Mutating a minibinder against an amidase domain protein from Marinobacter

The starting design was a 72-residue helical minibinder that lay with its third helix across the target, an N-acetylmuramoyl-L-alanine amidase domain-containing protein from Marinobacter sp. All structures and binding outcomes here were predicted from models of the complex, not measured.

Target sequence: MPKIKNIFLHCSATGWGDALEFDRWHRARGWSGIGYHYVILNGRPFRDVDYWGFLDGQIQPGRSLDDDPIFEAHEVGAHVAGRNHSSIGVCLVGRDKFTDEQLRVAKELLTHLKYHFRLTFEDILGHCEAGTLGEQYATNKTCPNLPMPNFREYLYGMLGLAELQKKIAEHIRKIYG

Starting binder sequence: MKSQEEMIEKFVSKEHLEEAIKALEVLDKLEERVKSPEDKILVKLAKSQVVGAVLLEIRPGYKKELEEEEKQ

The predicted pose of the binder on its target:
Amino acid sequence: MPKIKNIFLHCSATGWGDALEFDRWHRARGWSGIGYHYVILNGRPFRDVDYWGFLDGQIQPGRSLDDDPIFEAHEVGAHVAGRNHSSIGVCLVGRDKFTDEQLRVAKELLTHLKYHFRLTFEDILGHCEAGTLGEQYATNKTCPNLPMPNFREYLYGMLGLAELQKKIAEHIRKIYG
Amino acid sequence: MKSQEEMIEKFVSKEHLEEAIKALEVLDKLEERVKSPEDKILVKLAKSQVVGAVLLEIRPGYKKELEEEEKQ
């Protein structure tokens, strides 16, 4: 087993979805299946169905940890990455907003993964930050659409959830206007 | 938007739904009792498997209906 060096945080760039739908999308594009190890639901697994409160924040497993591509849904197969063997992918369903429950659950899951794999919070990167590990990994995409420095402050317990949501809203306005 | 009740009523057997609700209630109680953050996350993952089974039961029928509506 290659040593895990990073966790990459992604968003689905959709207002709905779940791990099975992302797996189908990825396979329909000719890829080997879902590239994320975990998907955190926002309560809307289907496009035309109302919010389901019991689904909000649920963690679905995706690709097993012994399988190796980690991609955004629309980037699977475009990243032949030397990082897929040494990184875990966690995807939040969302584009321009994320629920409080998703963010609480993300903190719990990421803290567990960090502890389990003996990582630091600085090893938890947004996909948009992959270039900090090497220019070949750089992307001009905004995935996961989160202000990652403030998100890590939230993981550390140095920023509260309400303040993080404020920073997210500010960040989203910069991305989409 | 279709409601949760419509989707469950249409595609999920009464027996499966009752089993899923019972399983989730047991897991909620377990999650409240475990102390470590690591154990709590493992319980959350178990709950997600129960939820995933319900979604798996719904998904084929929903996709078939969506395809039929698009053909008119």
């Amino acid at each position: 087993m290659p040593k895990i060096k990073n966790i990459f945080l992604h968003c689905s760039a959709t207002g709905w979805g779940d791990a099975l739908e992302f797996d189908r999308w990825h396979r329909a594009r000719g890829w080997s299946g879902i590239g994320y190890h975990y998907v955190i639901l926002n309560g809307r697994p289907f496009r035309d169905v109302d919010y389901w409160g019991f689904l909000d924040g649920q963690i679905q497993p995706g690709r097993s940890l012994d399988d190796d591509p980690i991609f955004e849904a629309h980037e699977v197969g475009a990243h032949v990455a030397g990082r897929n063997h040494s990184s875990i992918g966690v995807c939040l369903v969302g584009r321009d907003k994320f629920t409080d429950e998703q963010l609480r659950v993300a903190k719990e899951l990421l803290t567990h993964l960090k502890y389990h794999f003996r990582l630091t919070f600085e090893d938890i990167l947004g996909h948009c930050e992959a270039g900090t590990l090497g220019e070949q990994y750089a992307t001009n995409k905004t995935c996961p659409n989160l202000p990652m420095p403030n998100f890590r402050e939230y993981l550390y317990g140095m920023l509260g959830l309400a303040e993080l949501q404020k920073k997210i809203a500010e960040h989203i306005r910069k991305i989409y206007g | 938007m279709k409601s949760q009740e419509e989707m469950i009523e249409k595609f999920v057997s009464k027996e499966h739904l009752e089993e899923a609700i019972k399983a989730l209630e047991v897991l909620d109680k377990l999650e409240e009792r475990v102390k470590s953050p690591e154990d709590k996350i493992l319980v959350k993952l178990a709950k997600s498997q129960v939820v995933g089974a319900v979604l798996l039961e719904i998904r084929p029928g929903y996709k078939k209906e969506l395809e039929e509506e698009e053909k008119q």

At one end of the third helix, binder E38 and I41 rested against target H112, and binder K44 formed a salt bridge with target E108. In the middle, binder L45 and S48 met the target strand at I59, while binder V51 lay against target F54, L55 and Q58. Farther along, binder L55, I58 and Y62 gathered around target F46, and binder R59 formed salt bridges with target D18 and E21. The binder's N-terminus ran alongside target residues D48 to F54.

Each mutant was made from the running best, initially the starting design, and compared with it. Mutations always refer to the binder.

1. K2→P/K63→D was predicted to be tolerated, with no real change. Proline, which has no backbone NH, only grazed the target's D48–D50 loop, where binder K2 had made backbone hydrogen bonds. In the third helix, binder D63 exchanged the lysine's salt bridge to target E21 for one to target R24, so either charge could find a partner there. The starting design remained the running best.

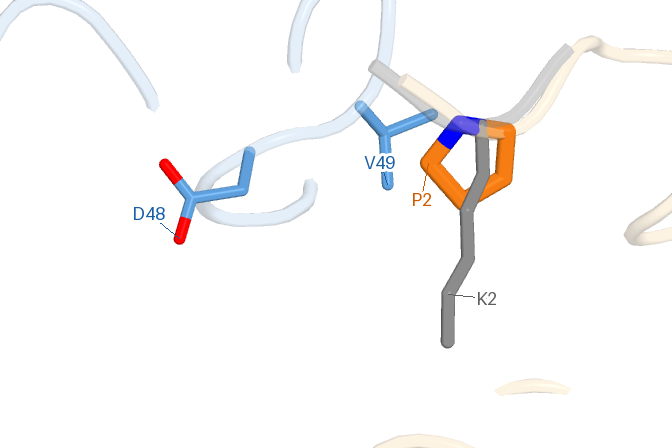
K2→P beside target D48 and V49, with the old side chain in gray, the new one in orange and target residues in blue. The close-ups each come from a single predicted structure, whose polar contacts are dashed; a bond that most other predictions lack is treated as absent in the text.

2. The prediction for I58→L/E70→K was neutral, and neither mutation was kept. Binder L58 touched target F46 and W52 just as isoleucine had, suggesting that this aromatic patch accepted either shape. Binder E70 had only brushed target R47, so little was lost when lysine made no lasting contact.

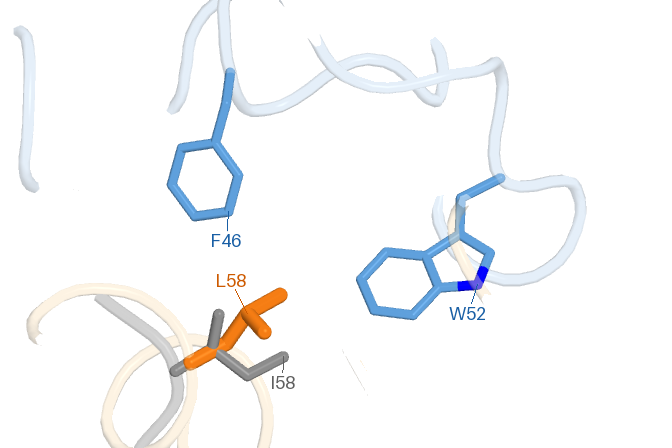
I58→L with target F46 and W52.

3. L45→A/L66→F was predicted to be tolerated, leaving the running best unchanged. Binder position 45 lost its contact with target I59, and the alanine was modelled against target I70 and F71 instead. Binder F66 leaned on target R47, which leucine had scarcely reached. Gains and losses may have offset each other.

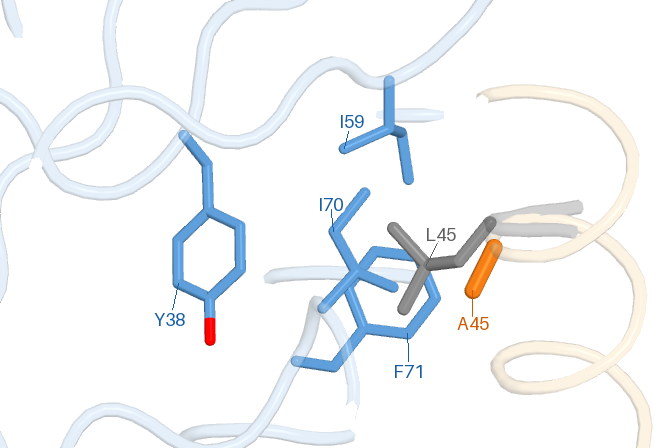
L45→A with target Y38, I59, I70 and F71.

4. S3→T/E38→H/I41→M was predicted to be advantageous and became the running best. Binder H38 kept the contact with target H112 and added Y115. The longer, flexible binder M41 retained target E108, L109 and H112 while also reaching I59, and binder L42 came against target H112. Binder T3 only skimmed target D50. Fuller packing along the target helix was a plausible cause, although no single mutation could be credited.

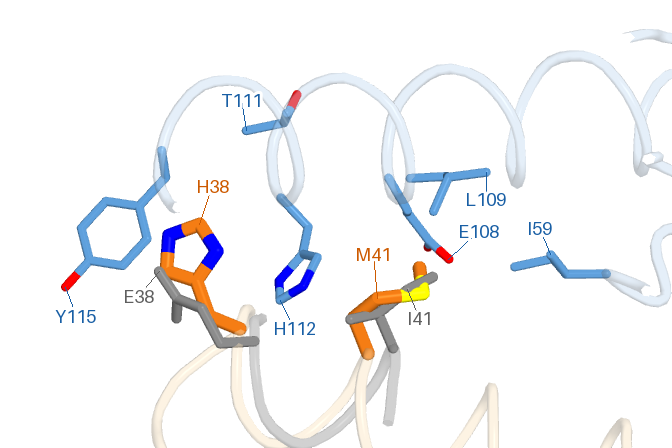
I41→M and E38→H with target I59, E108, L109, T111, H112 and Y115.

5. For K47→E/L56→F/R59→I, the predicted effect was damaging, and the mutant was discarded. No reliable placement on the target emerged, so new contacts could not be read. Binder K47 and L56 had been marginal at the interface, whereas binder R59 had paired with target D18 and E21 and lain against L20 and F46. Isoleucine could not supply those salt bridges, making it the likeliest culprit.

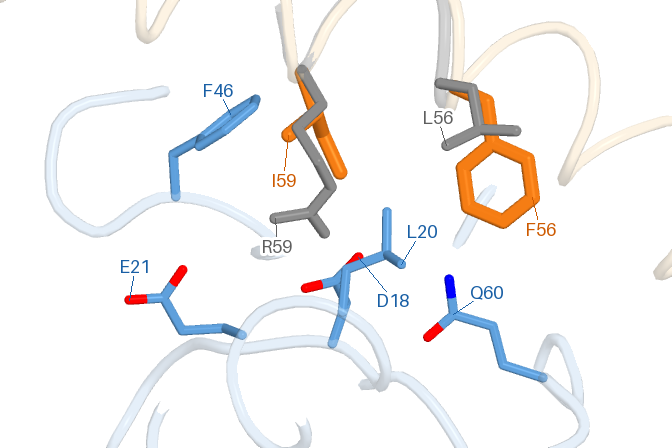
R59→I and L56→F with target D18, L20, E21, F46 and Q60.

6. K2→E/S48→Q/R59→H was predicted to be severely damaging and was dropped. The modelled complex was too uncertain to interpret. Histidine is shorter than arginine and mostly uncharged, a poor substitute beside target D18 and E21. Glutamine may also have been too long to replace binder S48, which had hydrogen-bonded to target Q58 and the I59 backbone. The part played by binder E2 was unknown.

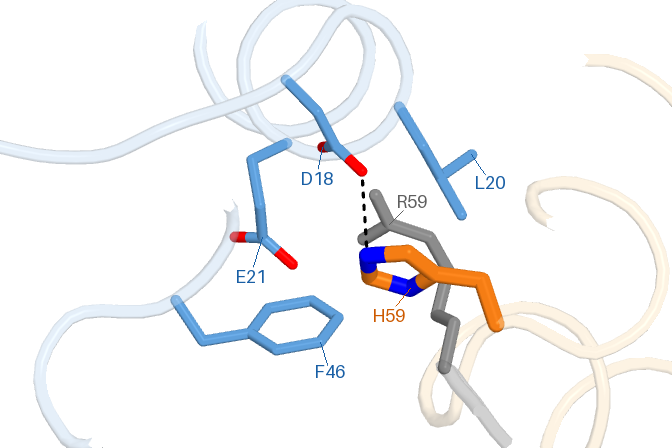
R59→H with target D18, L20, E21 and F46.

7. T3→R/R59→N was predicted to be damaging and was not retained. The binder again lacked a dependable position. Binder T3 had hardly met target D50, so suspicion fell mainly on binder position 59, where asparagine offered polarity without the reach or charge of arginine.

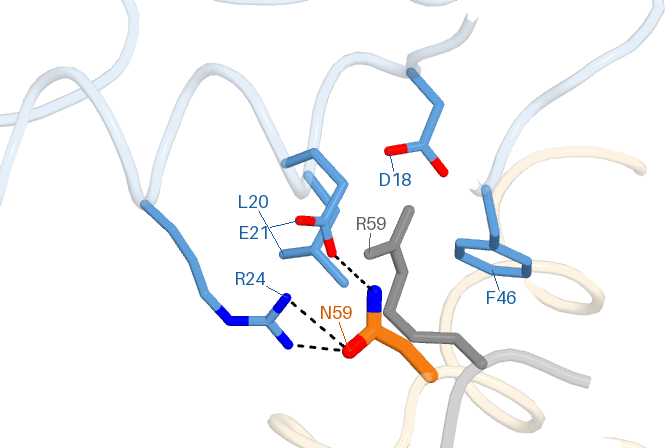
R59→N with target D18, L20, E21, R24 and F46.

8. The single mutation L45→V was predicted to be damaging, so leucine stayed. Binder L45 had rested on target I59, and the valine mutant gave no trustworthy complex. Size alone was an unlikely explanation, since alanine had been tolerated in mutant 3, albeit in a different background. Valine branches next to the backbone, which may have suited this helical position poorly.

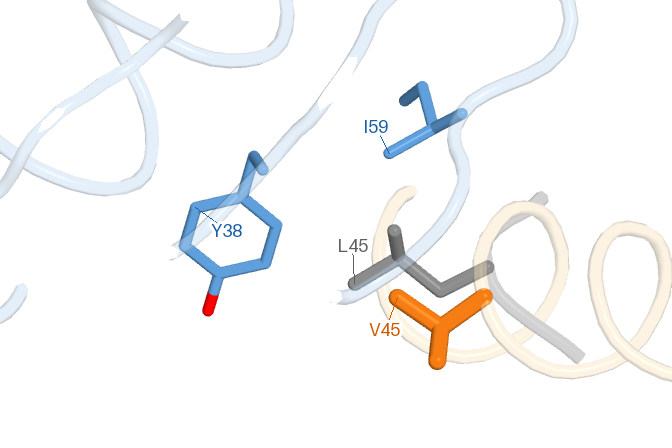
L45→V with target Y38 and I59.

9. L42→K/S48→P was predicted to have a damaging effect and was set aside. No convincing binding arrangement was found. Lysine put a charge where binder L42 had lain against target H112. Proline removed the hydroxyl of binder S48, the residue that had hydrogen-bonded to the target strand, and probably distorted the third helix. Either could have been responsible.

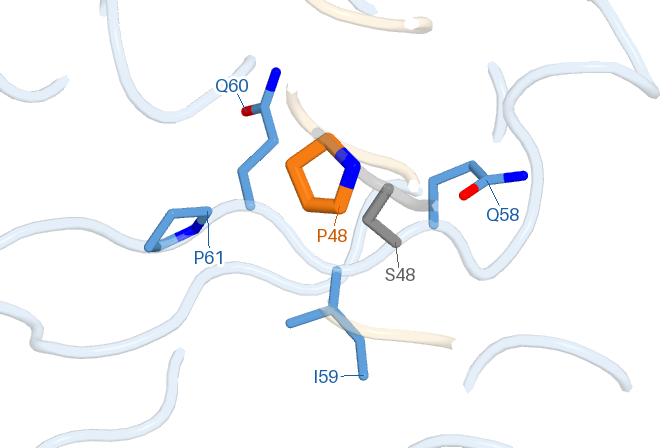
S48→P with target Q58, I59, Q60 and P61.

10. With L24→I/V54→S/Y62→Q, the prediction was damaging, and the running best stood. Binder L24, in the second helix, had touched target F54, but binder V54 had only grazed target W52, and binder Y62 had no persistent contact at this stage. With no credible model of the mutant complex, the contacts could not identify the cause.

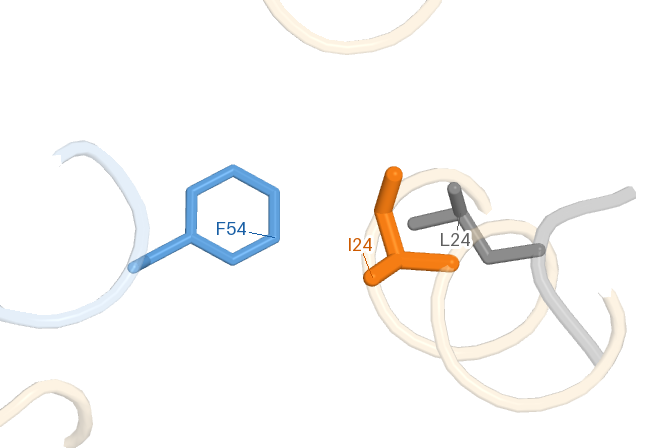
L24→I with target F54.

11. V51→H/K63→E was predicted to be strongly advantageous, and both mutations were carried forward. Binder H51 preserved valine's contacts with target F54 and Q58 and added a hydrogen bond to the F54 backbone, which an aliphatic side chain cannot make. Binder E63 formed a salt bridge with target R24, despite lying near the like-charged target E21, whereas K63 had by then no steady partner. A similar bridge had brought no net gain in mutant 1, which hinted that the histidine mattered more, but the two were not tested separately.

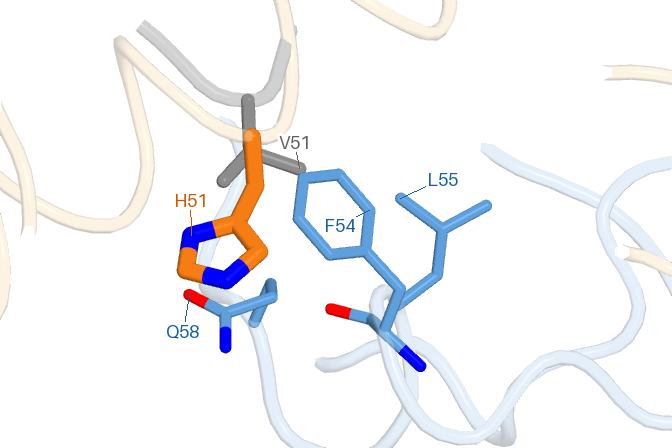
V51→H with target F54, L55 and Q58.

12. M1→F/L56→V was predicted to be damaging and was rejected. Binder F1 kept methionine's contacts with target D48, V49 and D50 and added R44, while binder V56 lost a faint contact with target L20. Elsewhere, binder L42, K44 and Q49 lost packing against target H112, E108 and P61, respectively. A small shift of the third helix may have outweighed the gain at the terminus.

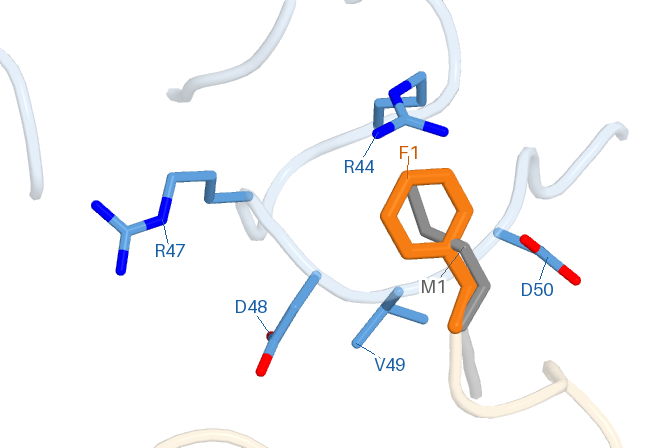
M1→F with target R44, R47, D48, V49 and D50.

13. The combination H38→F/L55→M/Y62→L was predicted to be damaging and went no further. Binder F38 held target H112 but exchanged T111 and Y115 for H116. Binder M55 kept target P45 and F46, trading D18 and L55 for W52. Binder L62 kept the contacts tyrosine now made with target F46 and V49, and added W52. The contacts were rearranged rather than stripped away and did not single out a cause.

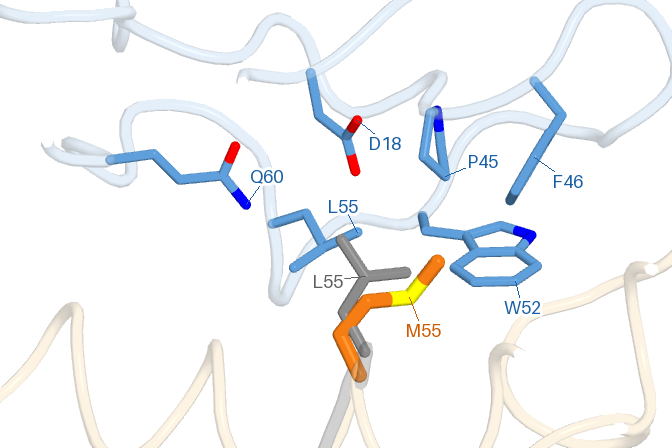
L55→M with target D18, P45, F46, W52, L55 and Q60.

14. K47→Q/L55→Y was predicted to be highly damaging, and neither mutation was kept. Binder position 47 remained on the fringe of target Q58. Binder Y55 retained all of leucine's partners, hydrogen-bonded to target D18 and reached target W52, while binder L42 lost target H112. The local contacts did not explain the result, though the ring may have crowded a site better suited to leucine.

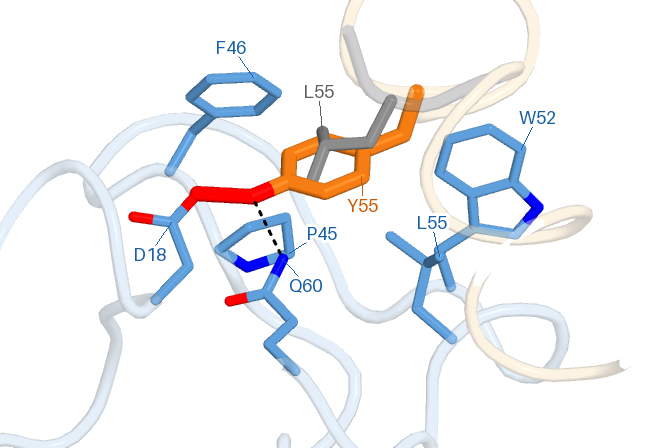
L55→Y with target D18, P45, F46, W52, L55 and Q60.

15. On its own, H16→F was predicted to be advantageous, and it gave the new running best. Neither residue at this position in the binder's second helix made steady contact with the target, and the only gain was binder T3 settling against target D50. The benefit was presumably indirect, perhaps through better packing within the binder.

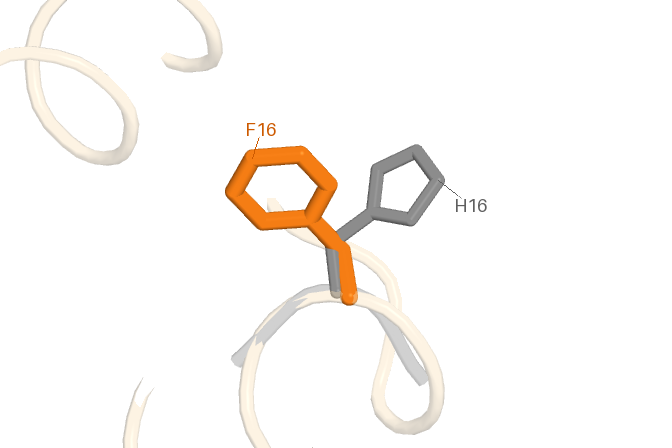
H16→F, with no target residue near enough to be drawn.

16. R59→Y was predicted to be damaging, so arginine was retained. Binder Y59 still lay against target L20 and F46, touched E21 and hydrogen-bonded to D18, but the salt bridges were gone. Some hydrogen bonds near the binder's N-terminus were also lost. This isolated mutation supported the inference from mutants 5 to 7 that the site needed positive charge as well as packing.

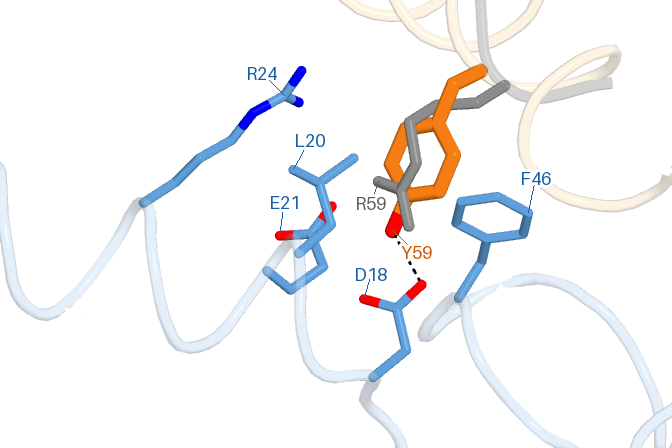
R59→Y with target D18, L20, E21, R24 and F46.

17. Alone, Y62→Q was predicted to be severely damaging and was discarded. Binder Q62 kept target F46 and gained a hydrogen bond to target D48, but lost target V49, and contacts at the binder's N-terminus shifted. An exposed hydrogen bond was apparently poor compensation for an aromatic ring against these nonpolar residues. The same mutation may have contributed to the outcome of mutant 10.

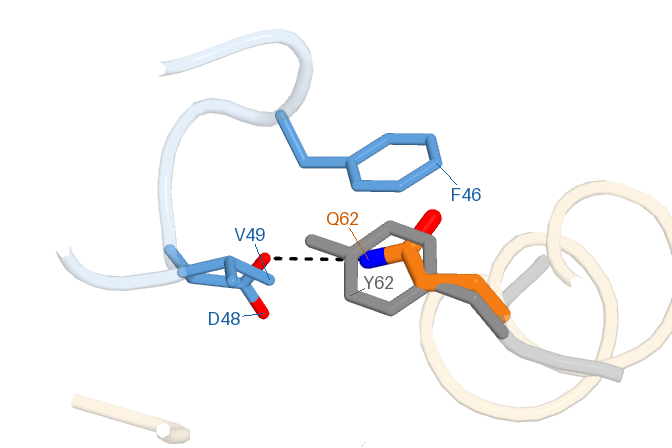
Y62→Q with target F46, D48 and V49.

18. L45→Y/K47→R was predicted to be tolerated, with no clear gain, and was not adopted. Binder Y45 kept target I59 and added Y38, while binder Q49 lost target P61. Binder R47, like lysine, only brushed target Q58. Position 45 had thus accommodated both small and large side chains, consistent with valine's branching being the difficulty in mutant 8.

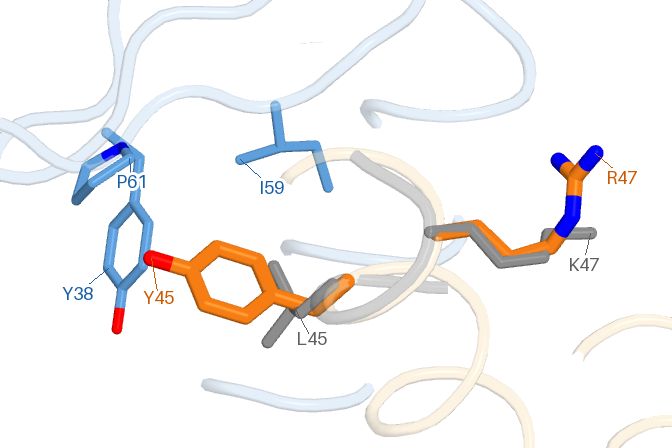
L45→Y and K47→R with target Y38, I59 and P61.

The best design overall was mutant 15, carrying S3→T/H16→F/E38→H/I41→M/V51→H/K63→E. It was predicted to be strongly advantageous relative to the start, and its interface was modelled with confidence.

Final binder sequence: MKTQEEMIEKFVSKEFLEEAIKALEVLDKLEERVKSPHDKMLVKLAKSQVHGAVLLEIRPGYEKELEEEEKQ

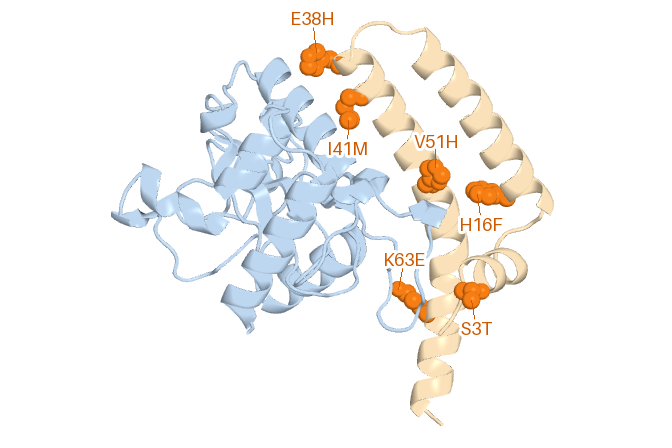
The final complex, with the target in pale blue, the binder in pale orange and the side chains that differ from the start as orange spheres.

For this target, the predictions favored a long helix with charged, nonpolar and hydrogen-bonding side chains each facing a matching patch. The clearest preferences were for arginine at binder position 59, bridging target D18 and E21, and tyrosine at 62, covering target F46 and V49. Leucine at binder position 55 appeared to suit target P45, F46 and L55. Along the target strand, the favored design had a small hydrogen-bonding serine at binder position 48 and a histidine at 51 that reached the target F54 backbone.

Binder H38 and M41 against the target helix around H112, and binder E63 opposite target R24, were favored as parts of combinations. Binder F16 was favored without touching the target, while binder positions 45 and 58 allowed some variation.

The predictions argued against uncharged residues at binder position 59, glutamine at 62 and valine at 45. Less directly, they disfavored methionine or tyrosine at 55 and glutamine or proline at 48. An added contact or hydrogen bond did not by itself ensure better predicted binding, especially when it replaced a salt bridge or a well-placed nonpolar side chain.